Variants of a nanobody against a tick PDZ domain-containing protein

The target is a PDZ domain-containing protein from Ixodidae: MDGRMRVTVRRTKPVLGIAIEGGNNTSQQLPRIISIHDSGAASEAGGLQTGHVILEVQGVSTRRMSHGHVAKMIADAYYGSPGGVSLLVGQGPARPRRQSVMIVDD

The starting nanobody, numbered sequentially like the target, is: QVQLQESGGGLVQAGGSLRLSCAASGITISGNMMAWYRQTPGKQRERIAIILSSGKIKYVDSVKGRFTISRDDAKNTMYLQMNSLIPEDTAVYYCNLLAFSGLRLRFFWGRGTQVTVSS

Computed backbone of the complex, before any changes:
């Protein structure tokens, strides 16, 4: 699928500087970047954007990862080696979540 | 309120040993990353040992084989066993917890404990 991009964020700064939401155990099934801190390594490396869906972490699909699993895997990769973390990202669904009322019951 | 309290620092002769402790309150350490840093006057604080959230442990070369990081989840406490100490190990040692709080990875620091190694 066009629009996918692999971004490596090397450990050049103390803080990676991304916030994510979502995961297999949430209504946002694939994890998505919700903010990028201006002073972090992710902003410095470039290529990542708010709204990107994280398809892989370190070459491993996020499809079956919970929110906590994705977050920890990203953090362990970034803080565990100078080579940092490698993410495969893509565009998520374009529709606004506020307009998608799907839940009628549990 | 998250608090980290280091203890176990002090004065020791070269070749001696010390065990540092870092007791955490207000947050569970299990499943989070914890590290020891040290700082000498006029230099940047350096990370010398880390336990990753996976449980993997890494050391800088200057302490490998002499220092052992560990934790006791039941006591919510991290340790640094320092053996074969040399004067170059003289520094303030800081406990560091990298923990998820909501959607963010948060850094928490202890106040530091002085270790002085005399020849």

All structures and binding outcomes here are computed, and none has been tested experimentally.

G31A with S54E, applied to this binder, yields much looser predicted binding, with no reliable pose. In the parent, the backbone of CDR1 Gly31 hydrogen-bonds to target Lys72, and CDR2 Ser54 to target Asp76. Glutamate may repel that aspartate, although the two changes are not separated.

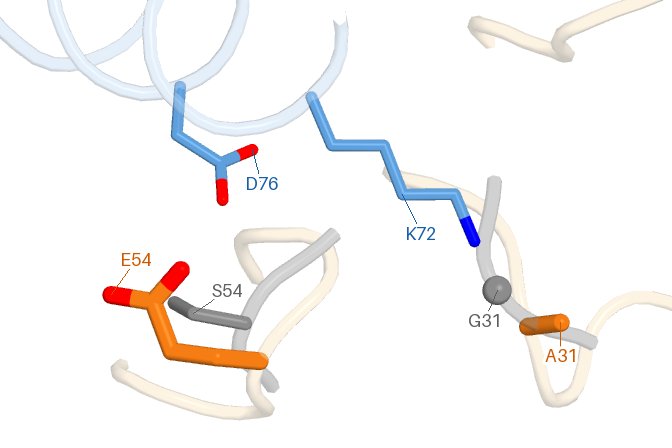
S54E and G31A near target Lys72 and Asp76, with old side chains gray, new ones orange and target residues blue. The close-ups each come from a single predicted structure, whose polar contacts are dashed; the discussion ignores those that don't recur across predictions.

For L52Y with S53Y in CDR2, the prediction is far poorer binding. Binder Leu52 lies against target Gly80, while Ser53 touches target Lys72 and hydrogen-bonds to Asp76. The variant has no dependable pose, so neither tyrosine can be singled out.

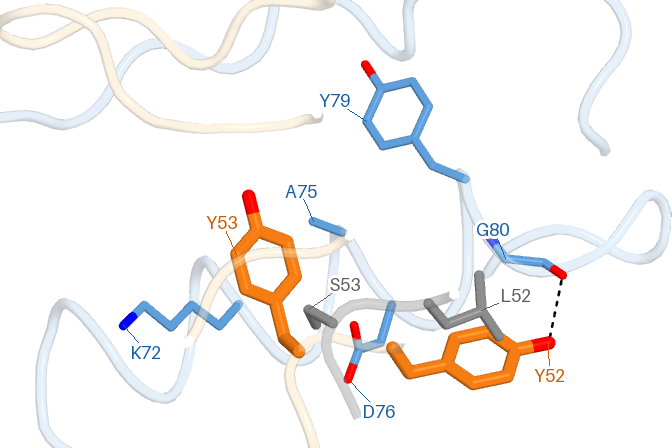
S53Y and L52Y with target Lys72, Asp76 and Gly80.

With S53D, modelled binding gets much worse and the pose is unresolved. A carboxylate replaces the binder hydroxyl beside target Asp76, and repulsion plausibly outweighs any attraction to target Lys72.

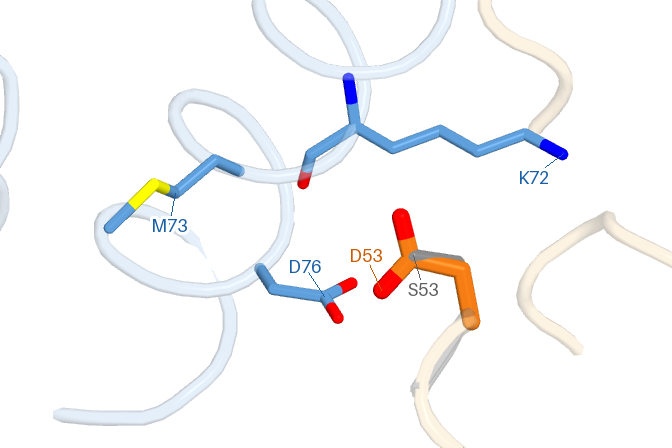
S53D overlaid on the parent's pose, near target Lys72 and Asp76.

Calculations indicate that L105M in CDR3 is roughly neutral toward complex formation. Binder Leu105 rests on target Tyr79, whereas methionine meets target Ala75 and Ile103. Binder Leu103 also gains target Ser100, and binder Lys58 stops packing against target Gly80. These exchanges appear to balance, and the parent is kept.

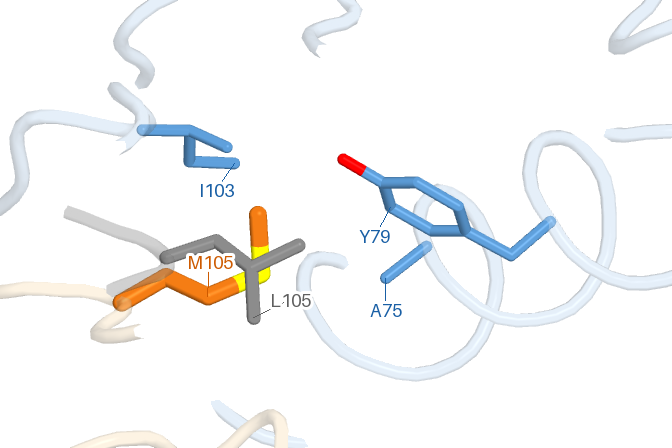
L105M with target Ala75, Tyr79 and Ile103.

M33E with S101A yields a far looser predicted binder that cannot be placed reliably. Met33 in CDR1 covers target Ala75 and Tyr79, while Ser101 in CDR3 has no lasting contact. Charge on that nonpolar patch is the likelier cause, though it is not isolated here.

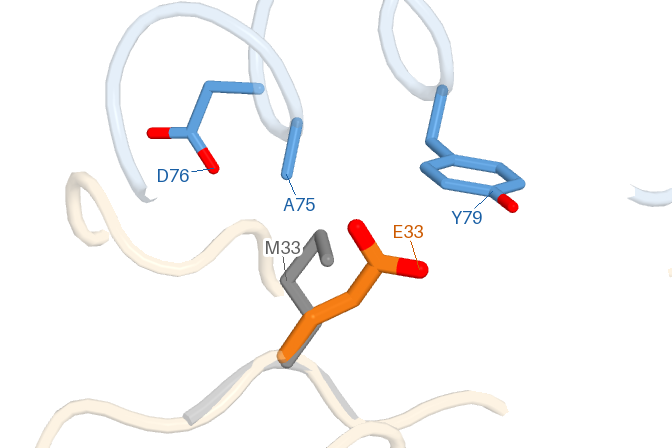
M33E overlaid on the parent's pose, near target Ala75, Asp76 and Tyr79.

The computed result for L98W in CDR3 is much poorer binding. Binder Leu98 sits against target Tyr79, and with tryptophan no trustworthy pose emerges. The indole may be too large for this space.

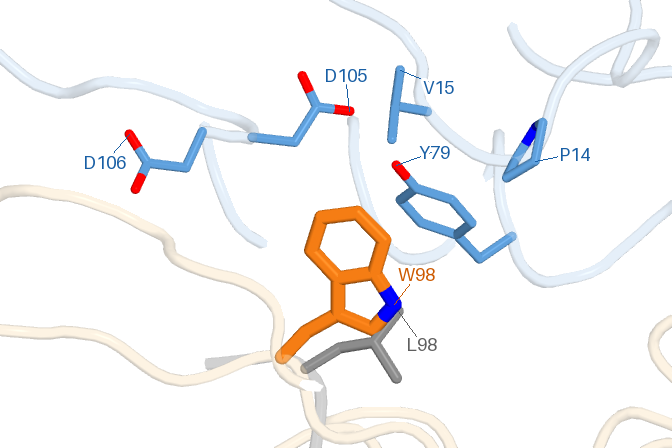
L98W with target Pro14, Val15 and Tyr79.

With L98F, predicted binding gets worse. The phenylalanine still meets target Tyr79, as leucine does, and binder Leu103 picks up target Ser100. The contacts do not explain the decline, though a rigid ring may fit less well than an aliphatic chain.

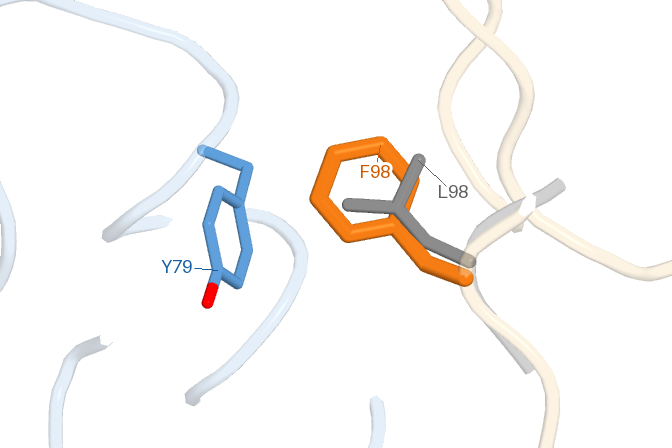
L98F beside target Tyr79.

Calculations indicate that S53Q strongly disfavors complex formation, leaving no credible pose. Glutamine is uncharged, so repulsion cannot be the cause. Its longer polar side chain may fail to reproduce the binder serine's hydrogen bonding to target Asp76 while offering little in exchange.

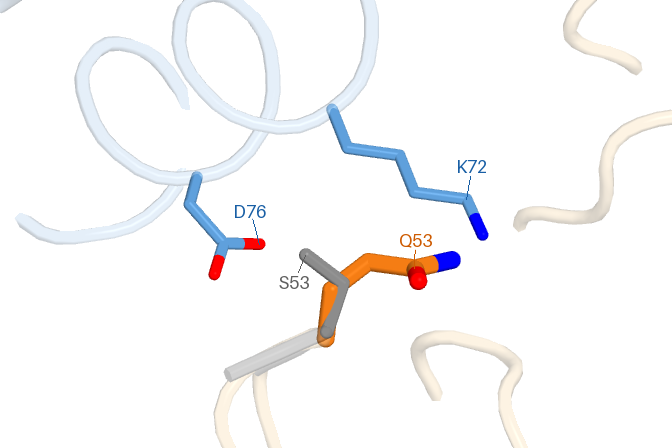
S53Q with target Lys72 and Asp76.

S53E yields a much looser binder in the model, again without a settled pose. Like aspartate, glutamate brings negative charge to a binder position that hydrogen-bonds to target Asp76, and the extra reach evidently does not help.

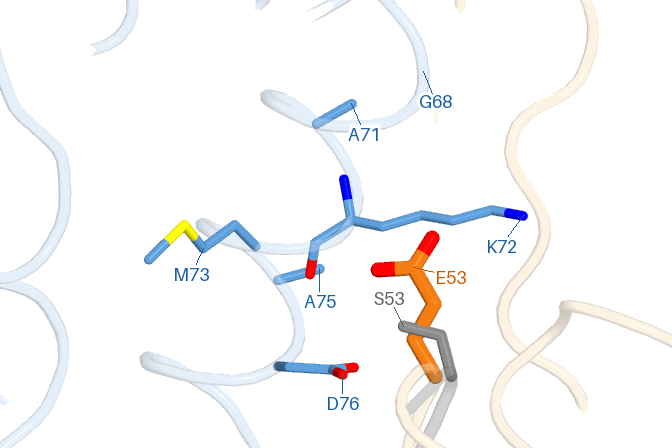
S53E overlaid on the parent's pose, near target Lys72, Ala75 and Asp76.

For G31E with F100D, the expected outcome is far poorer binding, and the pose is uncertain. Binder Gly31 bonds through its backbone to target Lys72, and Phe100 in CDR3 lies over target Ala71 and Lys72. Two acids near that lysine apparently cannot replace these contacts, though either change could be responsible.

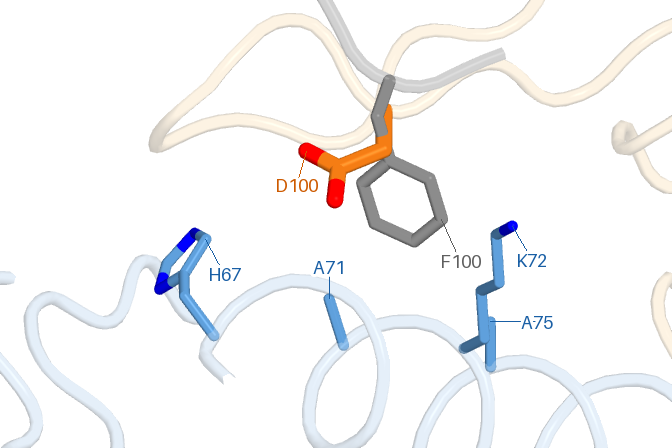
F100D with target His67, Ala71, Lys72 and Ala75.

With M33D, predicted binding gets much worse and no reliable pose remains. This single change removes the binder methionine from target Ala75 and Tyr79 and puts an acid near target Asp76. Together with the variant containing M33E, it suggests that the site needs nonpolar cover.

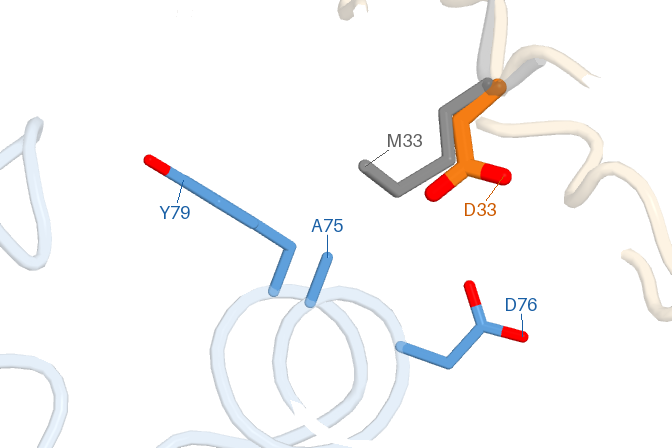
M33D overlaid on the parent's pose, near target Ala75, Asp76 and Tyr79.

Calculations indicate that K58M with L98V disfavors complex formation. In the parent, CDR2 Lys58 touches target Gly80 and hydrogen-bonds to its backbone, while binder Leu98 meets target Tyr79. Methionine cannot donate that bond and valine has less reach, but the pose is too uncertain to show which matters.

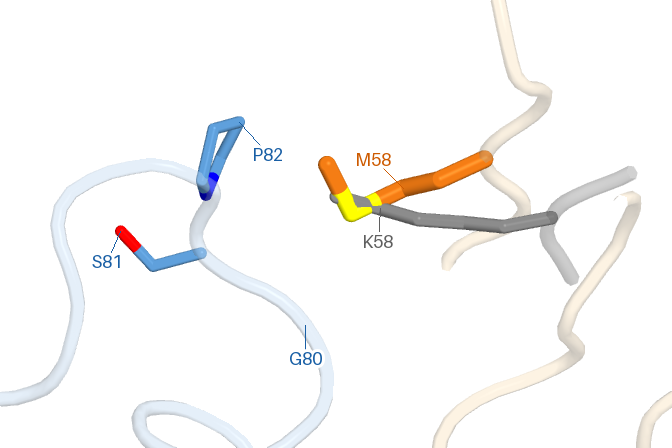
K58M with target Gly80, Ser81 and Pro82.

L98M with F107P yields a binder predicted to be about equivalent to the parent, and is not carried forward. Binder Met98 keeps leucine's contact with target Tyr79. At CDR3 position 107, proline makes no steady contact where phenylalanine touches target Val15 and Tyr79. That ring may be dispensable, or methionine may compensate for its loss.

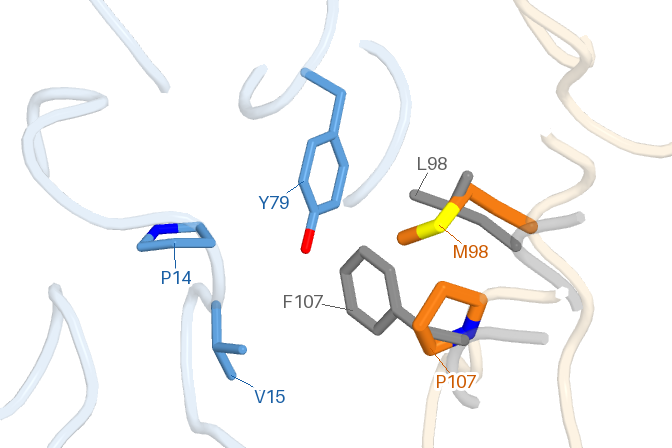
F107P and L98M with target Pro14, Val15 and Tyr79.

For K58E with L103E, the prediction is improved binding, and this variant becomes the parent. Binder Glu58 only grazes target Gly80, without lysine's hydrogen bond. In CDR3, position 103 trades faint contact with target Ile20 and His67 for faint contact with target Ser100 through Ile103. Elsewhere, binder Asn32 gains a hydrogen bond to target Lys72, binder Phe100 reaches target Gly68, and binder Leu105 reaches target Ala71. The benefit may come from this resettling, and neither glutamate can be credited alone.

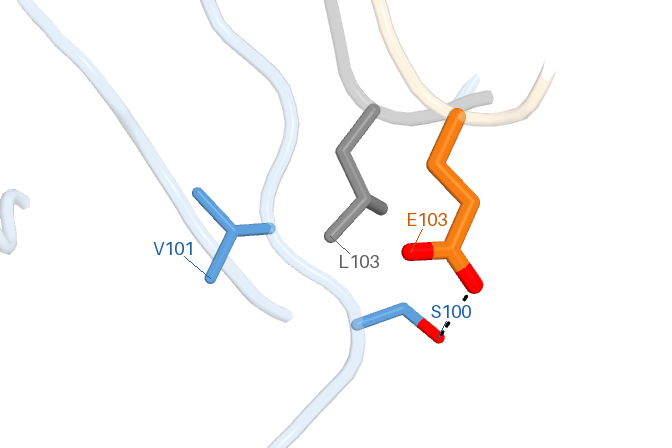
L103E near target Ser100 and Val101, with the old binder overlaid on the new pose.

With F100N, modelled binding gets much worse and the pose becomes unreliable. In the new parent, binder Phe100 lies against target Gly68, Lys72 and Met102. A small polar amide probably cannot replace that broad nonpolar surface, in line with the variant containing F100D.

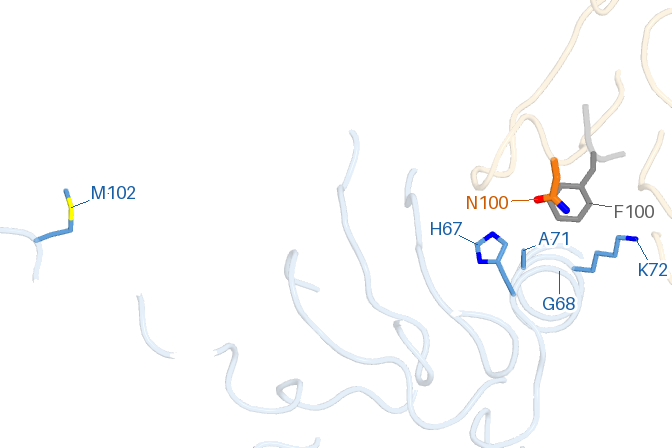
F100N with target Gly68, Lys72 and Met102.

Calculations indicate that S53F favors complex formation, and the change is carried forward. Binder Phe53 gives up serine's side-chain hydrogen bond to target Asp76 but keeps the backbone one, and it packs against target Lys72, Ala75 and Asp76. Binder Ser54 gains a hydrogen bond to that aspartate, while binder Gly31 and Asn32 lose theirs to target Lys72 and binder Phe100 leaves target Gly68. Wider nonpolar contact along the helix seems to outweigh these losses. The earlier tyrosine here came with L52Y and on a different parent, so it does not show that rings are excluded.

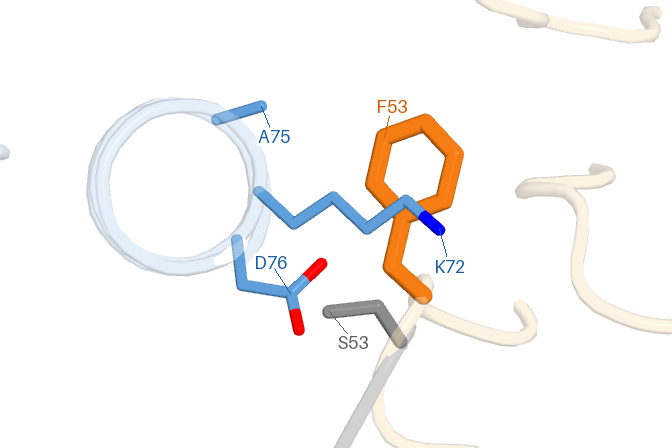
S53F with target Lys72, Ala75 and Asp76.

L98E yields a far looser predicted binder than the parent. Binder Glu98 still touches target Tyr79, as leucine does, so the penalty probably comes from partly burying a charge against the ring.

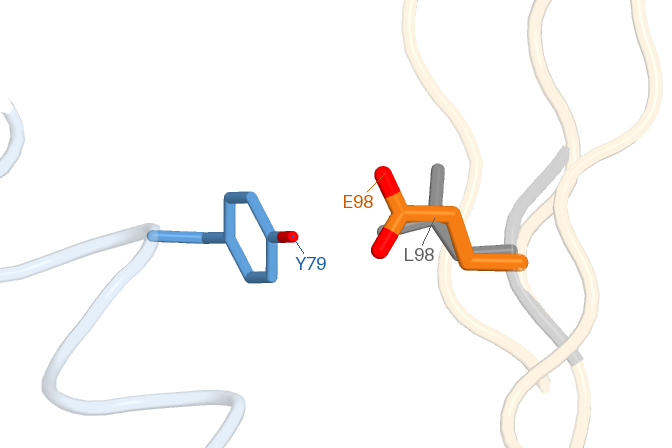
L98E beside target Tyr79.

The best design carries S53F, K58E and L103E, and is predicted to bind far better than the start, with a confidently modelled interface: QVQLQESGGGLVQAGGSLRLSCAASGITISGNMMAWYRQTPGKQRERIAIILFSGKIEYVDSVKGRFTISRDDAKNTMYLQMNSLIPEDTAVYYCNLLAFSGERLRFFWGRGTQVTVSS

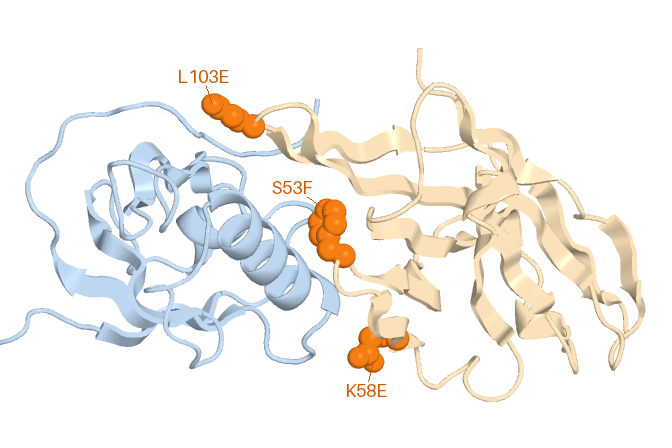
The final complex, with the target pale blue, the binder pale orange and side chains that differ from the start as orange spheres.

The predictions favor nonpolar cover of the target's helical face from Ala71 to Gly80. Binder Met33 lies on target Ala75, Asp76 and Tyr79, and aromatic binder residues at 53 and 100 flank target Lys72. Against target Tyr79, binder position 98 suits a medium aliphatic chain: leucine, or possibly methionine. Binder Phe107 adds contact with target Val15 and Tyr79, though it may be replaceable, and position 105 accepts leucine or methionine.

Polar contacts complete the modelled interface. Binder Ser54 and the backbone of Phe53 hydrogen-bond to target Asp76, and framework Arg47 bonds to the backbone of target Tyr79 despite the like charge of target Arg11 nearby. Binder Glu103 touches target Val101, and binder Arg106 forms a salt bridge with target Asp106.

The predictions disfavor acids at binder positions 33, 53 and 98, glutamine at 53, aromatic rings at 98 and small polar residues at 100. The glutamates they do accept, at 58 and 103, enter as a pair at the edge of the interface.